# Reading a nanobody interface, change by change

The target is a polyhydroxyalkanoic acid system protein from Betaproteobacteria, possibly a single domain of it: MSEIRVCREHGVTLKRARKGAERIAEELGEEFGLDHEWDGNTLRFQRMGVTGHIEVGKKEVEIYVKLGFLLIALRPRIEHEINKFFDENFGPAG

The starting binder is a nanobody, numbered sequentially rather than by an antibody scheme: QVQLVESGGGLVQAGGSLRLSCAASGSILSKYDTGWYRQAPGKQRELVAAILYNGVTFYADSVKGRFTLSRDNAKNTVYLQMNSLKPEDTAVYYCNVDAGGNYWGQGTQVTVSS

Modelled complex:
């Protein structure tokens, strides 16, 4: 139904980008009750009402989130938190 | 398969309080997100408050500071404490559980008079 995509150039090494992505996943997990696991350079997370992943590339980090019925009503809050976590870990969009 | 029953609605003067209850069949409220919605005549249904399965709560801006959501997993019940009620809070209040399908109760009427 509703999808959120945020993509940022990160300007760091792949190793540091993976650390940033993991911190973002941990923060989202605390806020929304998500567990995550790595699949190569992709961080995947899922629970009832939320699916998504963070892809960590050499130059970019991209999060994709798909929201179910109840959480779609909270989309502006969720998108705000995602952008906040990306700013904190990779700096503001340029 | 999931049955939800709202109760606690009624007529109250502005500034008053009510506590709504949503009782669920089975032990599902600790597994799934629960929301309270309301619908006033001629308006679209809107989310008022939500409690996620992990206990984290969210509130619409129009009710922050006045409404408090809580959950009693032993009683399979979610409560919405509504304080400082205003005439614009008048609506039918619905409980919803997001468990892969959307389950709704029949609703309970809240009427706030000036």
């Amino acid at each position: 139904m509703s999808e959120i995509r945020v993509c940022r150039e990160h300007g760091v090494t792949l190793k540091r980008a993976r650390k940033g992505a993991e911190r973002i996943a941990e923060e989202l997990g605390e806020e929304f009750g998500l567990d995550h696991e790595w699949d190569g350079n992709t961080l995947r997370f899922q629970r009832m009402g939320v699916t998504g992943h963070i892809e960590v590339g050499k130059k970019e980090v991209e999060i994709y989130v798909k929201l179910g019925f109840l959480l779609i009503a909270l989309r502006p809050r969720i998108e705000h938190e995602i952008n906040k976590f990306f700013d904190e870990n990779f700096g503001p969009a340029g | 398969q999931v049955q939800l029953v709202e109760s606690g609605g009624g007529l109250v003067q502005a500034g008053g309080s009510l506590r709504l209850s949503c009782a669920a069949s089975g032990s599902i409220l600790s597994k799934y997100d629960t929301g309270w919605y309301r619908q006033a005549p001629g308006k679209q249904r809107e989310l008022v408050a939500a409690i996620l399965y992990n206990g984290v709560t969210f509130y619409a801006d129009s009710v922050k500071g006045r409404f408090t959501l809580s959950r009693d997993n032993a009683k399979n019940t979610v409560y919405l404490q509504m304080n400082s009620l205003k005439p614009e809070d008048t609506a039918v209040y619905y409980c919803n559980v997001d468990a892969g399908g959307n389950y709704w109760g029949q609703g309970t009427q809240v009427t706030v008079s000036s």

The target's site combines a greasy helical patch (Phe69, Leu70, Leu71, Ala73, Leu74) with Phe32, loop residues Gly33, Met48, Gly49 and Gly68, and the charges of Glu30, Glu31, Glu81, Arg47 and Arg77. Every change is made in the binder. All structures and binding effects here are computed, not measured.

## 1. Asp33Asn and Asn96Leu

Would we regret ordering this mutant?

Prediction: Probably; binding gets worse.

In the starting design, binder Asp33 (CDR1) forms a salt bridge with target Arg47 and rests against Leu70, while binder Asn96 (CDR3) meets target Phe69. The mutant cannot be placed reliably. Removing the charge is a plausible cause, though the two changes are not separated.

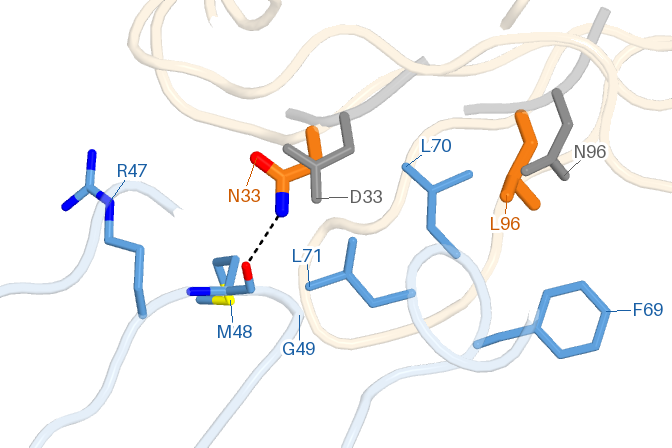
Asp33Asn and Asn96Leu near target Arg47, Phe69 and Leu70, with old side chains gray, new ones orange and target residues blue. Dashes in these pictures mark polar contacts in a single prediction; the text counts only contacts that most of the models share.

## 2. Asp33Tyr and Leu52Tyr

Which binds more tightly, this mutant or the running best?

Prediction: The running best, by far.

Binder Leu52 (CDR2) originally leans on target Phe32. No trustworthy complex emerges; the two rings may crowd the interface, and tyrosine cannot supply aspartate's charge.

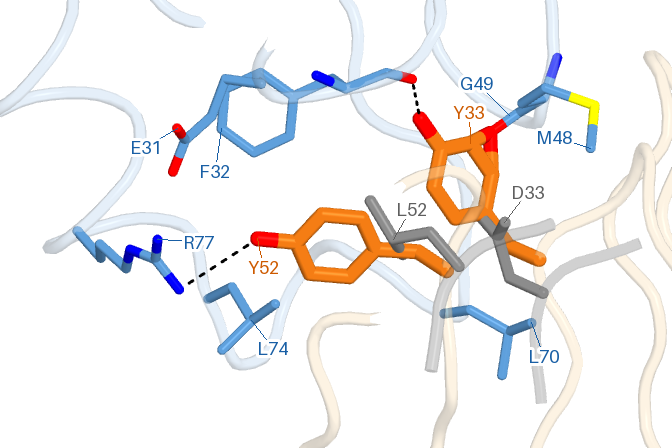
Asp33Tyr and Leu52Tyr near target Phe32 and Leu70.

## 3. Asp33Glu and Gly100Leu

Do these changes damage the interface?

Prediction: Yes, binding likely suffers badly.

Glutamate keeps the charge facing target Arg47 but extends it, and leucine replaces a flexible CDR3 glycine that grazes target Met48. The binding geometry becomes uncertain. Either extra reach or a stiffer loop could be responsible.

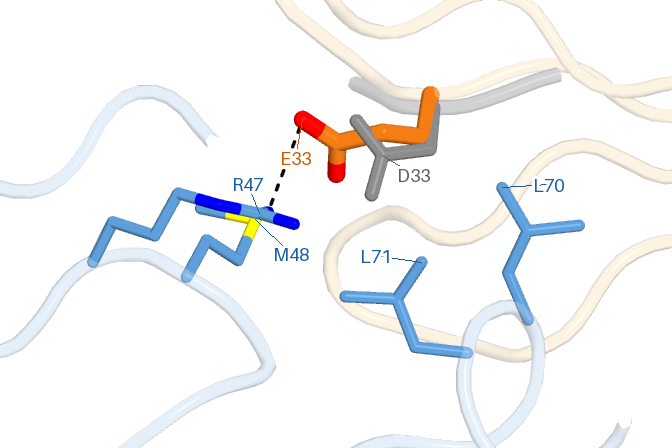
Asp33Glu near target Arg47 and Leu70.

## 4. Ala50Trp and Phe58Tyr

Is this CDR2 mutant likely to be stickier?

Prediction: No, much less sticky.

Binder Ala50 just reaches target Leu70, and binder Phe58 lies against target Phe32, Leu74 and Arg77. The mutant finds no convincing position. Tryptophan may be too large here, although the added hydroxyl could also contribute.

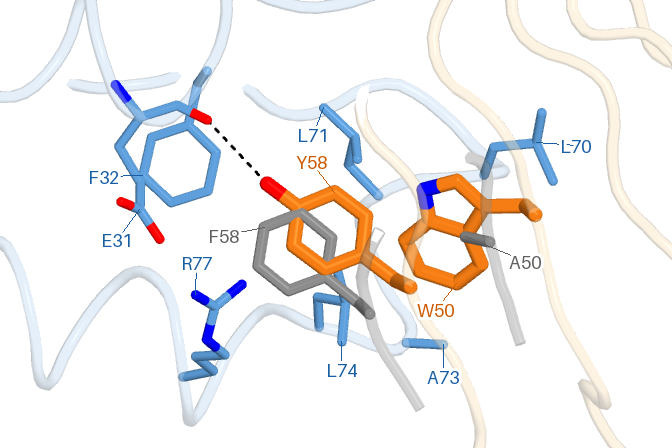
Ala50Trp and Phe58Tyr near target Phe32, Leu70, Leu74 and Arg77.

## 5. Leu52Phe, Asp98Glu and Asn102Ile

How do these changes alter the interaction?

Prediction: It is diminished.

Beforehand, binder Leu52 contacts target Phe32. In CDR3, Asp98 hydrogen-bonds to the backbone of target Leu70, and Asn102 touches target Phe69. Without a dependable model of the mutant complex, we cannot assign blame.

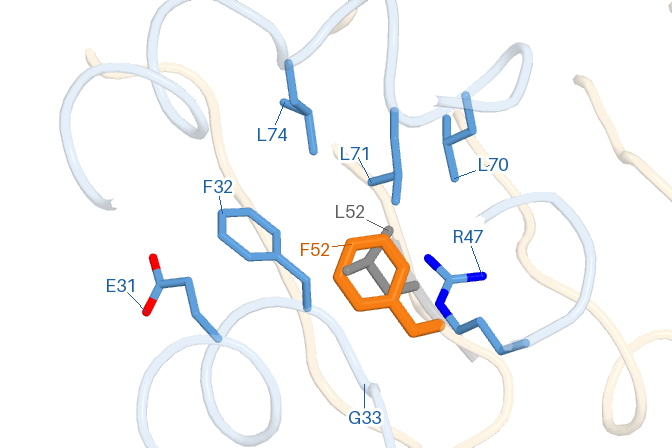
Leu52Phe near target Phe32, Leu70 and Leu74.

## 6. Phe58Ile

Does this change weaken or strengthen the association?

Prediction: It weakens it.

The binder's ring spans target Phe32, Leu74 and Arg77, whereas isoleucine keeps only Leu74. Binder Asp98 also loses its hydrogen bond. A broad aromatic face seems to cover this surface better than a branched chain.

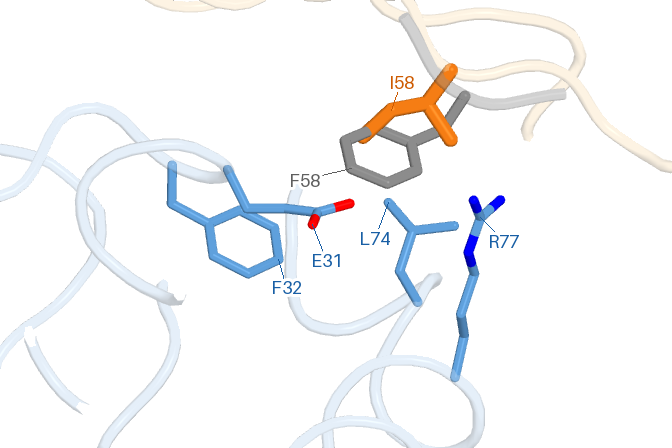
Phe58Ile near target Phe32, Leu74 and Arg77.

## 7. Val56Arg and Asn96Met

Would ordering this pair be cause for regret?

Prediction: No, binding improves, making this the running best.

In CDR2, Val56 only brushes target Glu30 and Glu31; arginine settles against Glu31, bringing positive charge to an acidic edge. Binder Met96 keeps target Phe69 and adds Leu70, a natural match for a flexible, greasy chain. Either change may drive the gain, which comes despite the loss of binder Asp98's hydrogen bond.

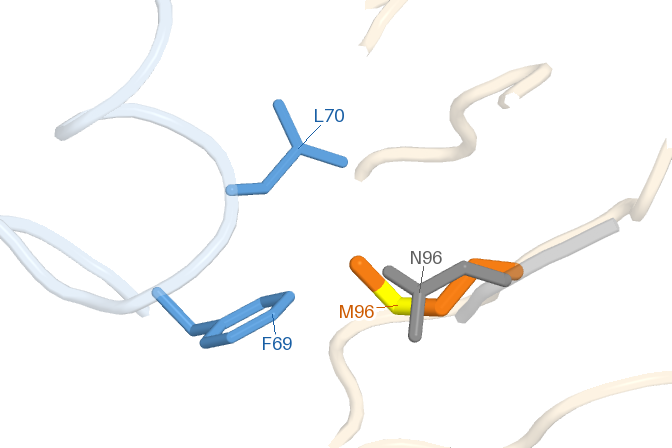
Asn96Met near target Phe69 and Leu70.

## 8. Asp98Met

Does this mutant or the running best hold the target more tightly?

Prediction: Neither; they look about equivalent.

Binder Asp98 now only skims target Met48, Gly49, Phe69 and Leu70. Methionine makes firmer contact with Leu70 for no evident gain, so we keep aspartate.

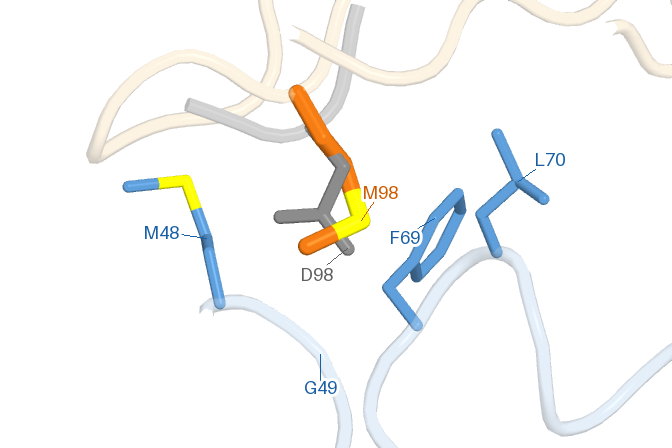
Asp98Met near target Met48, Phe69 and Leu70.

## 9. Tyr53Gln

Does this CDR2 change harm the interface?

Prediction: No, it likely benefits binding, and the mutant becomes the running best.

Both side chains hydrogen-bond to the backbone of target Gly33 and lie along Arg47; glutamine gives up the packing against Gly33. The contacts alone do not explain the gain. Perhaps a flexible polar chain makes the same bond more comfortably.

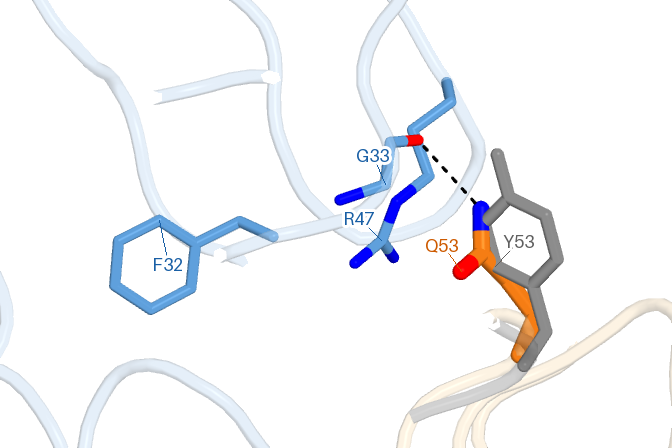
Tyr53Gln near target Gly33 and Arg47.

## 10. Gly35Ala and Arg56His

Do these changes make the binder stickier?

Prediction: No, likely far less sticky.

In the running best, binder Arg56 forms a salt bridge with target Glu31. Histidine still touches that residue but trades the bridge for a backbone hydrogen bond. Binder Ala35 (CDR1) presses on target Leu70, which glycine hardly reaches, and binder Asp98 gains contact there too. Lost charge pairing or crowding at Leu70 may outweigh these additions.

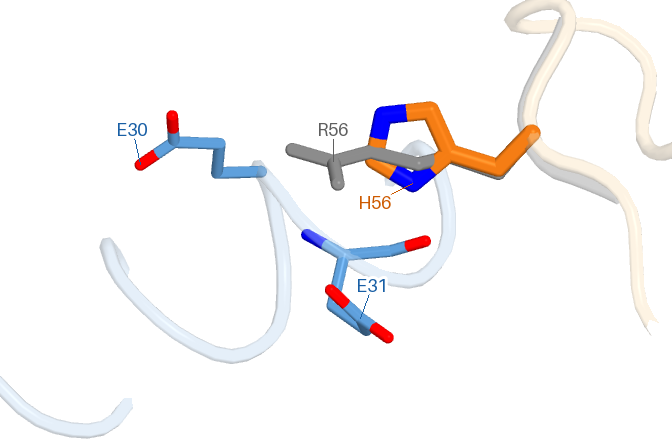
Arg56His near target Glu30 and Glu31.

## 11. Gln53Asn and Asp98Leu

What do these changes do to the interaction?

Prediction: They diminish it.

One carbon shorter, binder Asn53 loses the hydrogen bond to target Gly33 and only grazes Arg47. Binder Leu98 turns a faint contact with target Met48 into a firm one, while binder Leu52 and Phe58 gain target Leu71 and Glu31, respectively. Lost reach at position 53 is a reasonable, unproven explanation.

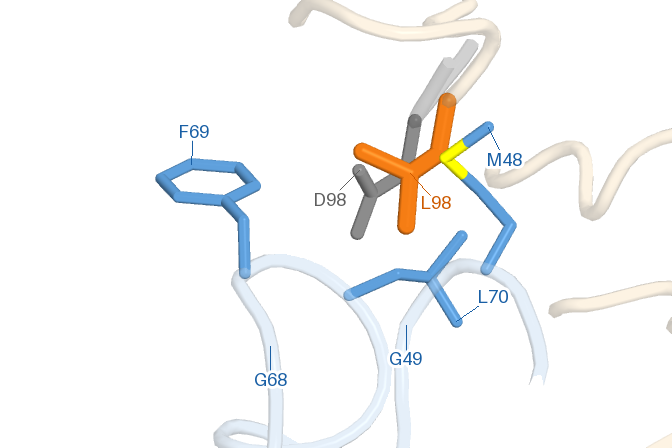
Asp98Leu near target Met48, Phe69 and Leu70.

## 12. Ala99Tyr

Is the association stronger or weaker with this CDR3 change?

Prediction: Weaker.

Binder Ala99 lightly touches target Met48, but tyrosine finds no lasting partner. The ring adds bulk without adding interface and may disturb the loop.

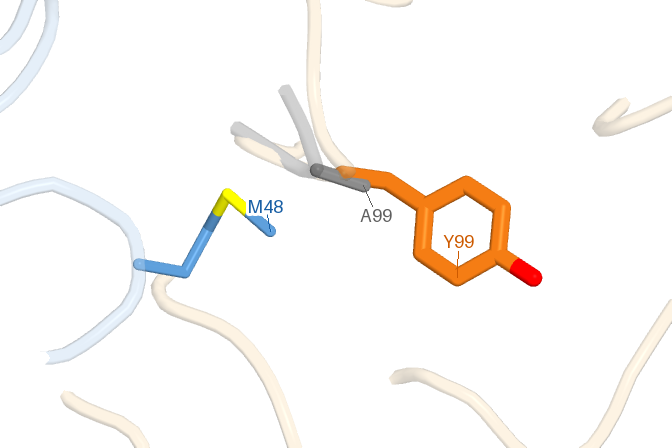
Ala99Tyr near target Met48.

## 13. Gln53Phe, Arg56Met and Ala99Asn

Is this an order we would regret?

Prediction: Probably; binding gets much worse.

Binder Phe53 lies against target Gly33 and Arg47 but cannot make glutamine's hydrogen bond. Binder Met56 touches target Glu31 without the salt bridge, and Asn99, like alanine, scarcely reaches target Met48. Binder Asn54 also slips off target Gly33. Greasy contacts appear to be poor substitutes for polar ones here.

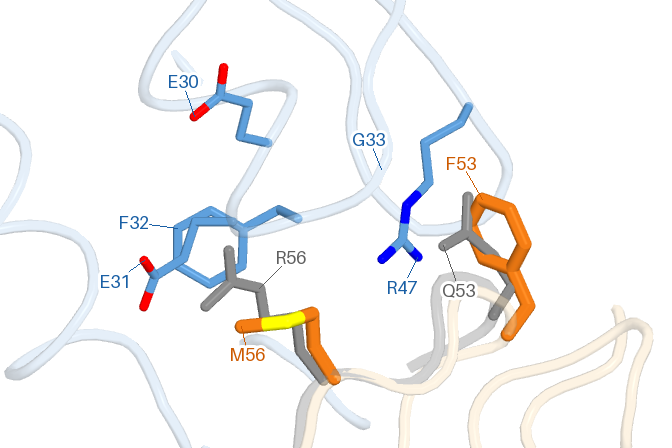
Gln53Phe and Arg56Met near target Glu31, Gly33 and Arg47.

## 14. Ile28Asp, Asn54His and Gly101Asn

Set against the running best, which binds more tightly?

Prediction: The mutant, so all three changes carry forward.

Binder positions 28 (CDR1) and 101 (CDR3) make no sustained contact before or after. In CDR2, Asn54 touches target Gly33 and hydrogen-bonds to the Glu30 backbone; histidine keeps both, adding a bond to the Glu31 backbone and packing against Phe32.

Elsewhere, binder Arg56 gains a salt bridge with target Glu81, binder Lys64 no longer sits near the like-charged target Arg77, and binder Phe58 releases target Phe32. Histidine is the most visible candidate for the gain, but it is not tested alone.

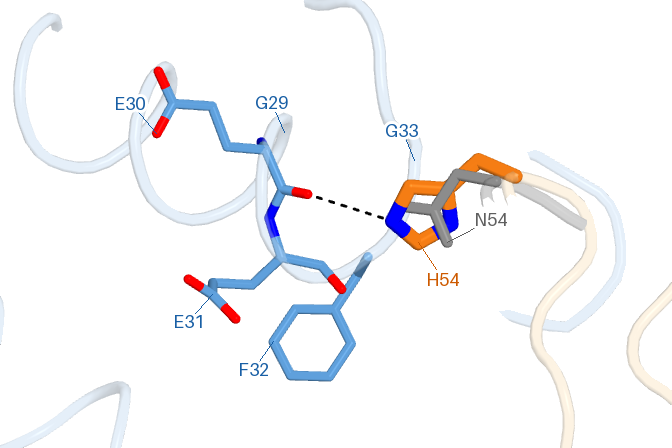
Asn54His near target Glu30, Glu31, Phe32 and Gly33.

## 15. Asp98Asn

Is the interface damaged by this change?

Prediction: Yes, binding likely suffers.

Binder Asp98 now hydrogen-bonds to the backbone of target Phe69. Asparagine loses that bond and only brushes target Met48, Gly49 and Phe69. The lost bond may explain the decline, since methionine is tolerated in an earlier design that already lacks it.

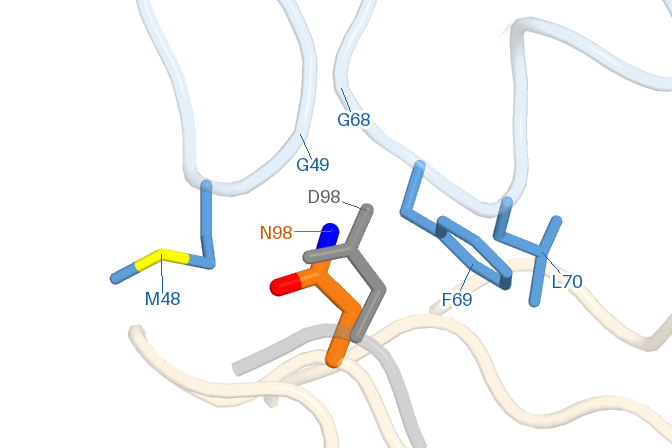
Asp98Asn near target Met48, Gly49 and Phe69.

## 16. Gly35Leu, Arg56Asn and Asn102Tyr

Should we expect a stickier binder?

Prediction: No, a far less sticky one.

These changes add bulk beside target Leu70, remove the charge that pairs with target Glu31 and Glu81, and enlarge a side chain touching target Phe69. No credible arrangement results, and any of the three could be responsible.

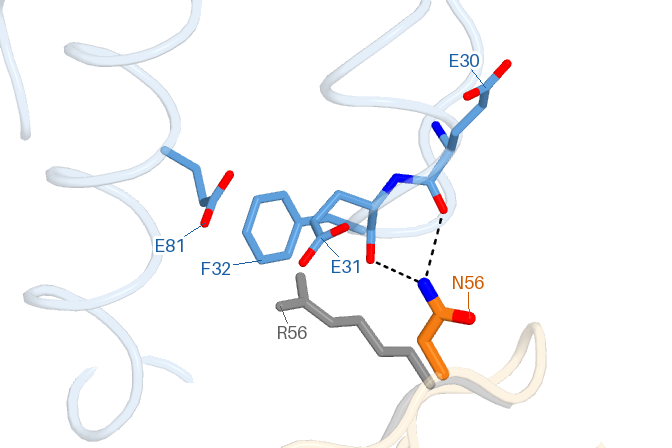
Arg56Asn near target Glu31 and Glu81.

## 17. Asp33Trp, Asp98Trp and Asn102Leu

How does the interaction respond to these changes?

Prediction: It is greatly diminished.

Tryptophans replace the aspartates that engage target Arg47 and the Phe69 backbone, and leucine replaces the asparagine beside Phe69. The complex cannot be modelled with confidence. Crowding and lost polar partners are both plausible causes.

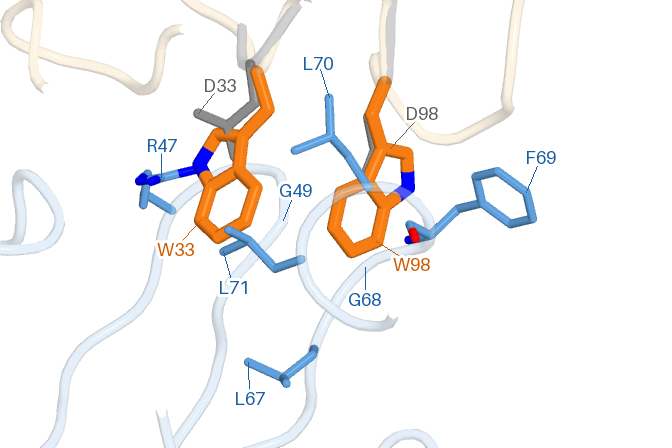
Asp33Trp and Asp98Trp near target Arg47, Phe69 and Leu70, with the mutant laid onto the earlier design's pose.

## What this target wants

The best design is mutant 14, carrying Ile28Asp, Tyr53Gln, Asn54His, Val56Arg, Asn96Met and Gly101Asn: QVQLVESGGGLVQAGGSLRLSCAASGSDLSKYDTGWYRQAPGKQRELVAAILQHGRTFYADSVKGRFTLSRDNAKNTVYLQMNSLKPEDTAVYYCMVDAGNNYWGQGTQVTVSS

It is predicted to bind far better than the start, with a confidently modelled interface.

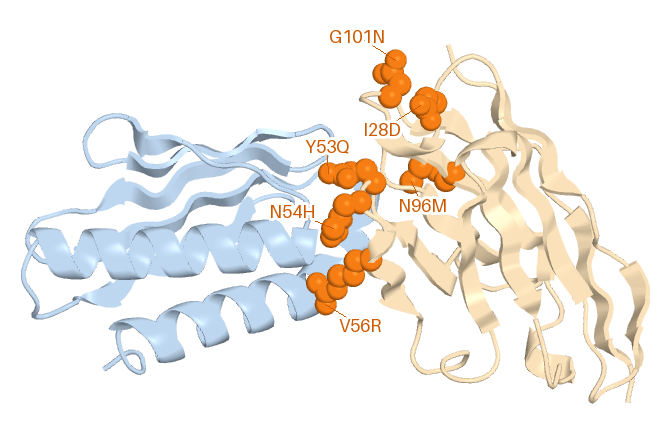
The final complex, target pale blue and binder pale orange, with side chains that differ from the start as orange spheres.

The predictions favor covering the target's greasy patch. Binder Tyr37, Met96, Asn102 and Trp104 surround target Phe69, with Met96 also reaching Leu70. Binder Leu47 and the aromatic Phe58 cover target Leu74, while binder Leu52 meets target Phe32 and binder Tyr32 meets target Met48.

Around this patch they favor opposite charges: binder Asp33 for target Arg47, binder Arg56 for target Glu31 and Glu81, and binder Asp61 for target Arg77, which also bonds to the backbone of binder Tyr59. Exposed target backbone suits polar side chains of sufficient reach: binder Gln53 at Gly33, His54 at Glu30 and Glu31, and Asp98 at Phe69.

They disfavor isoleucine at binder position 58, tyrosine at 99 and, in the final setting, asparagine at 98. Replacing Asp33 or Arg56 and enlarging Gly35, Ala50 or Leu52 also look unwise, although those changes are seen only in combination with others.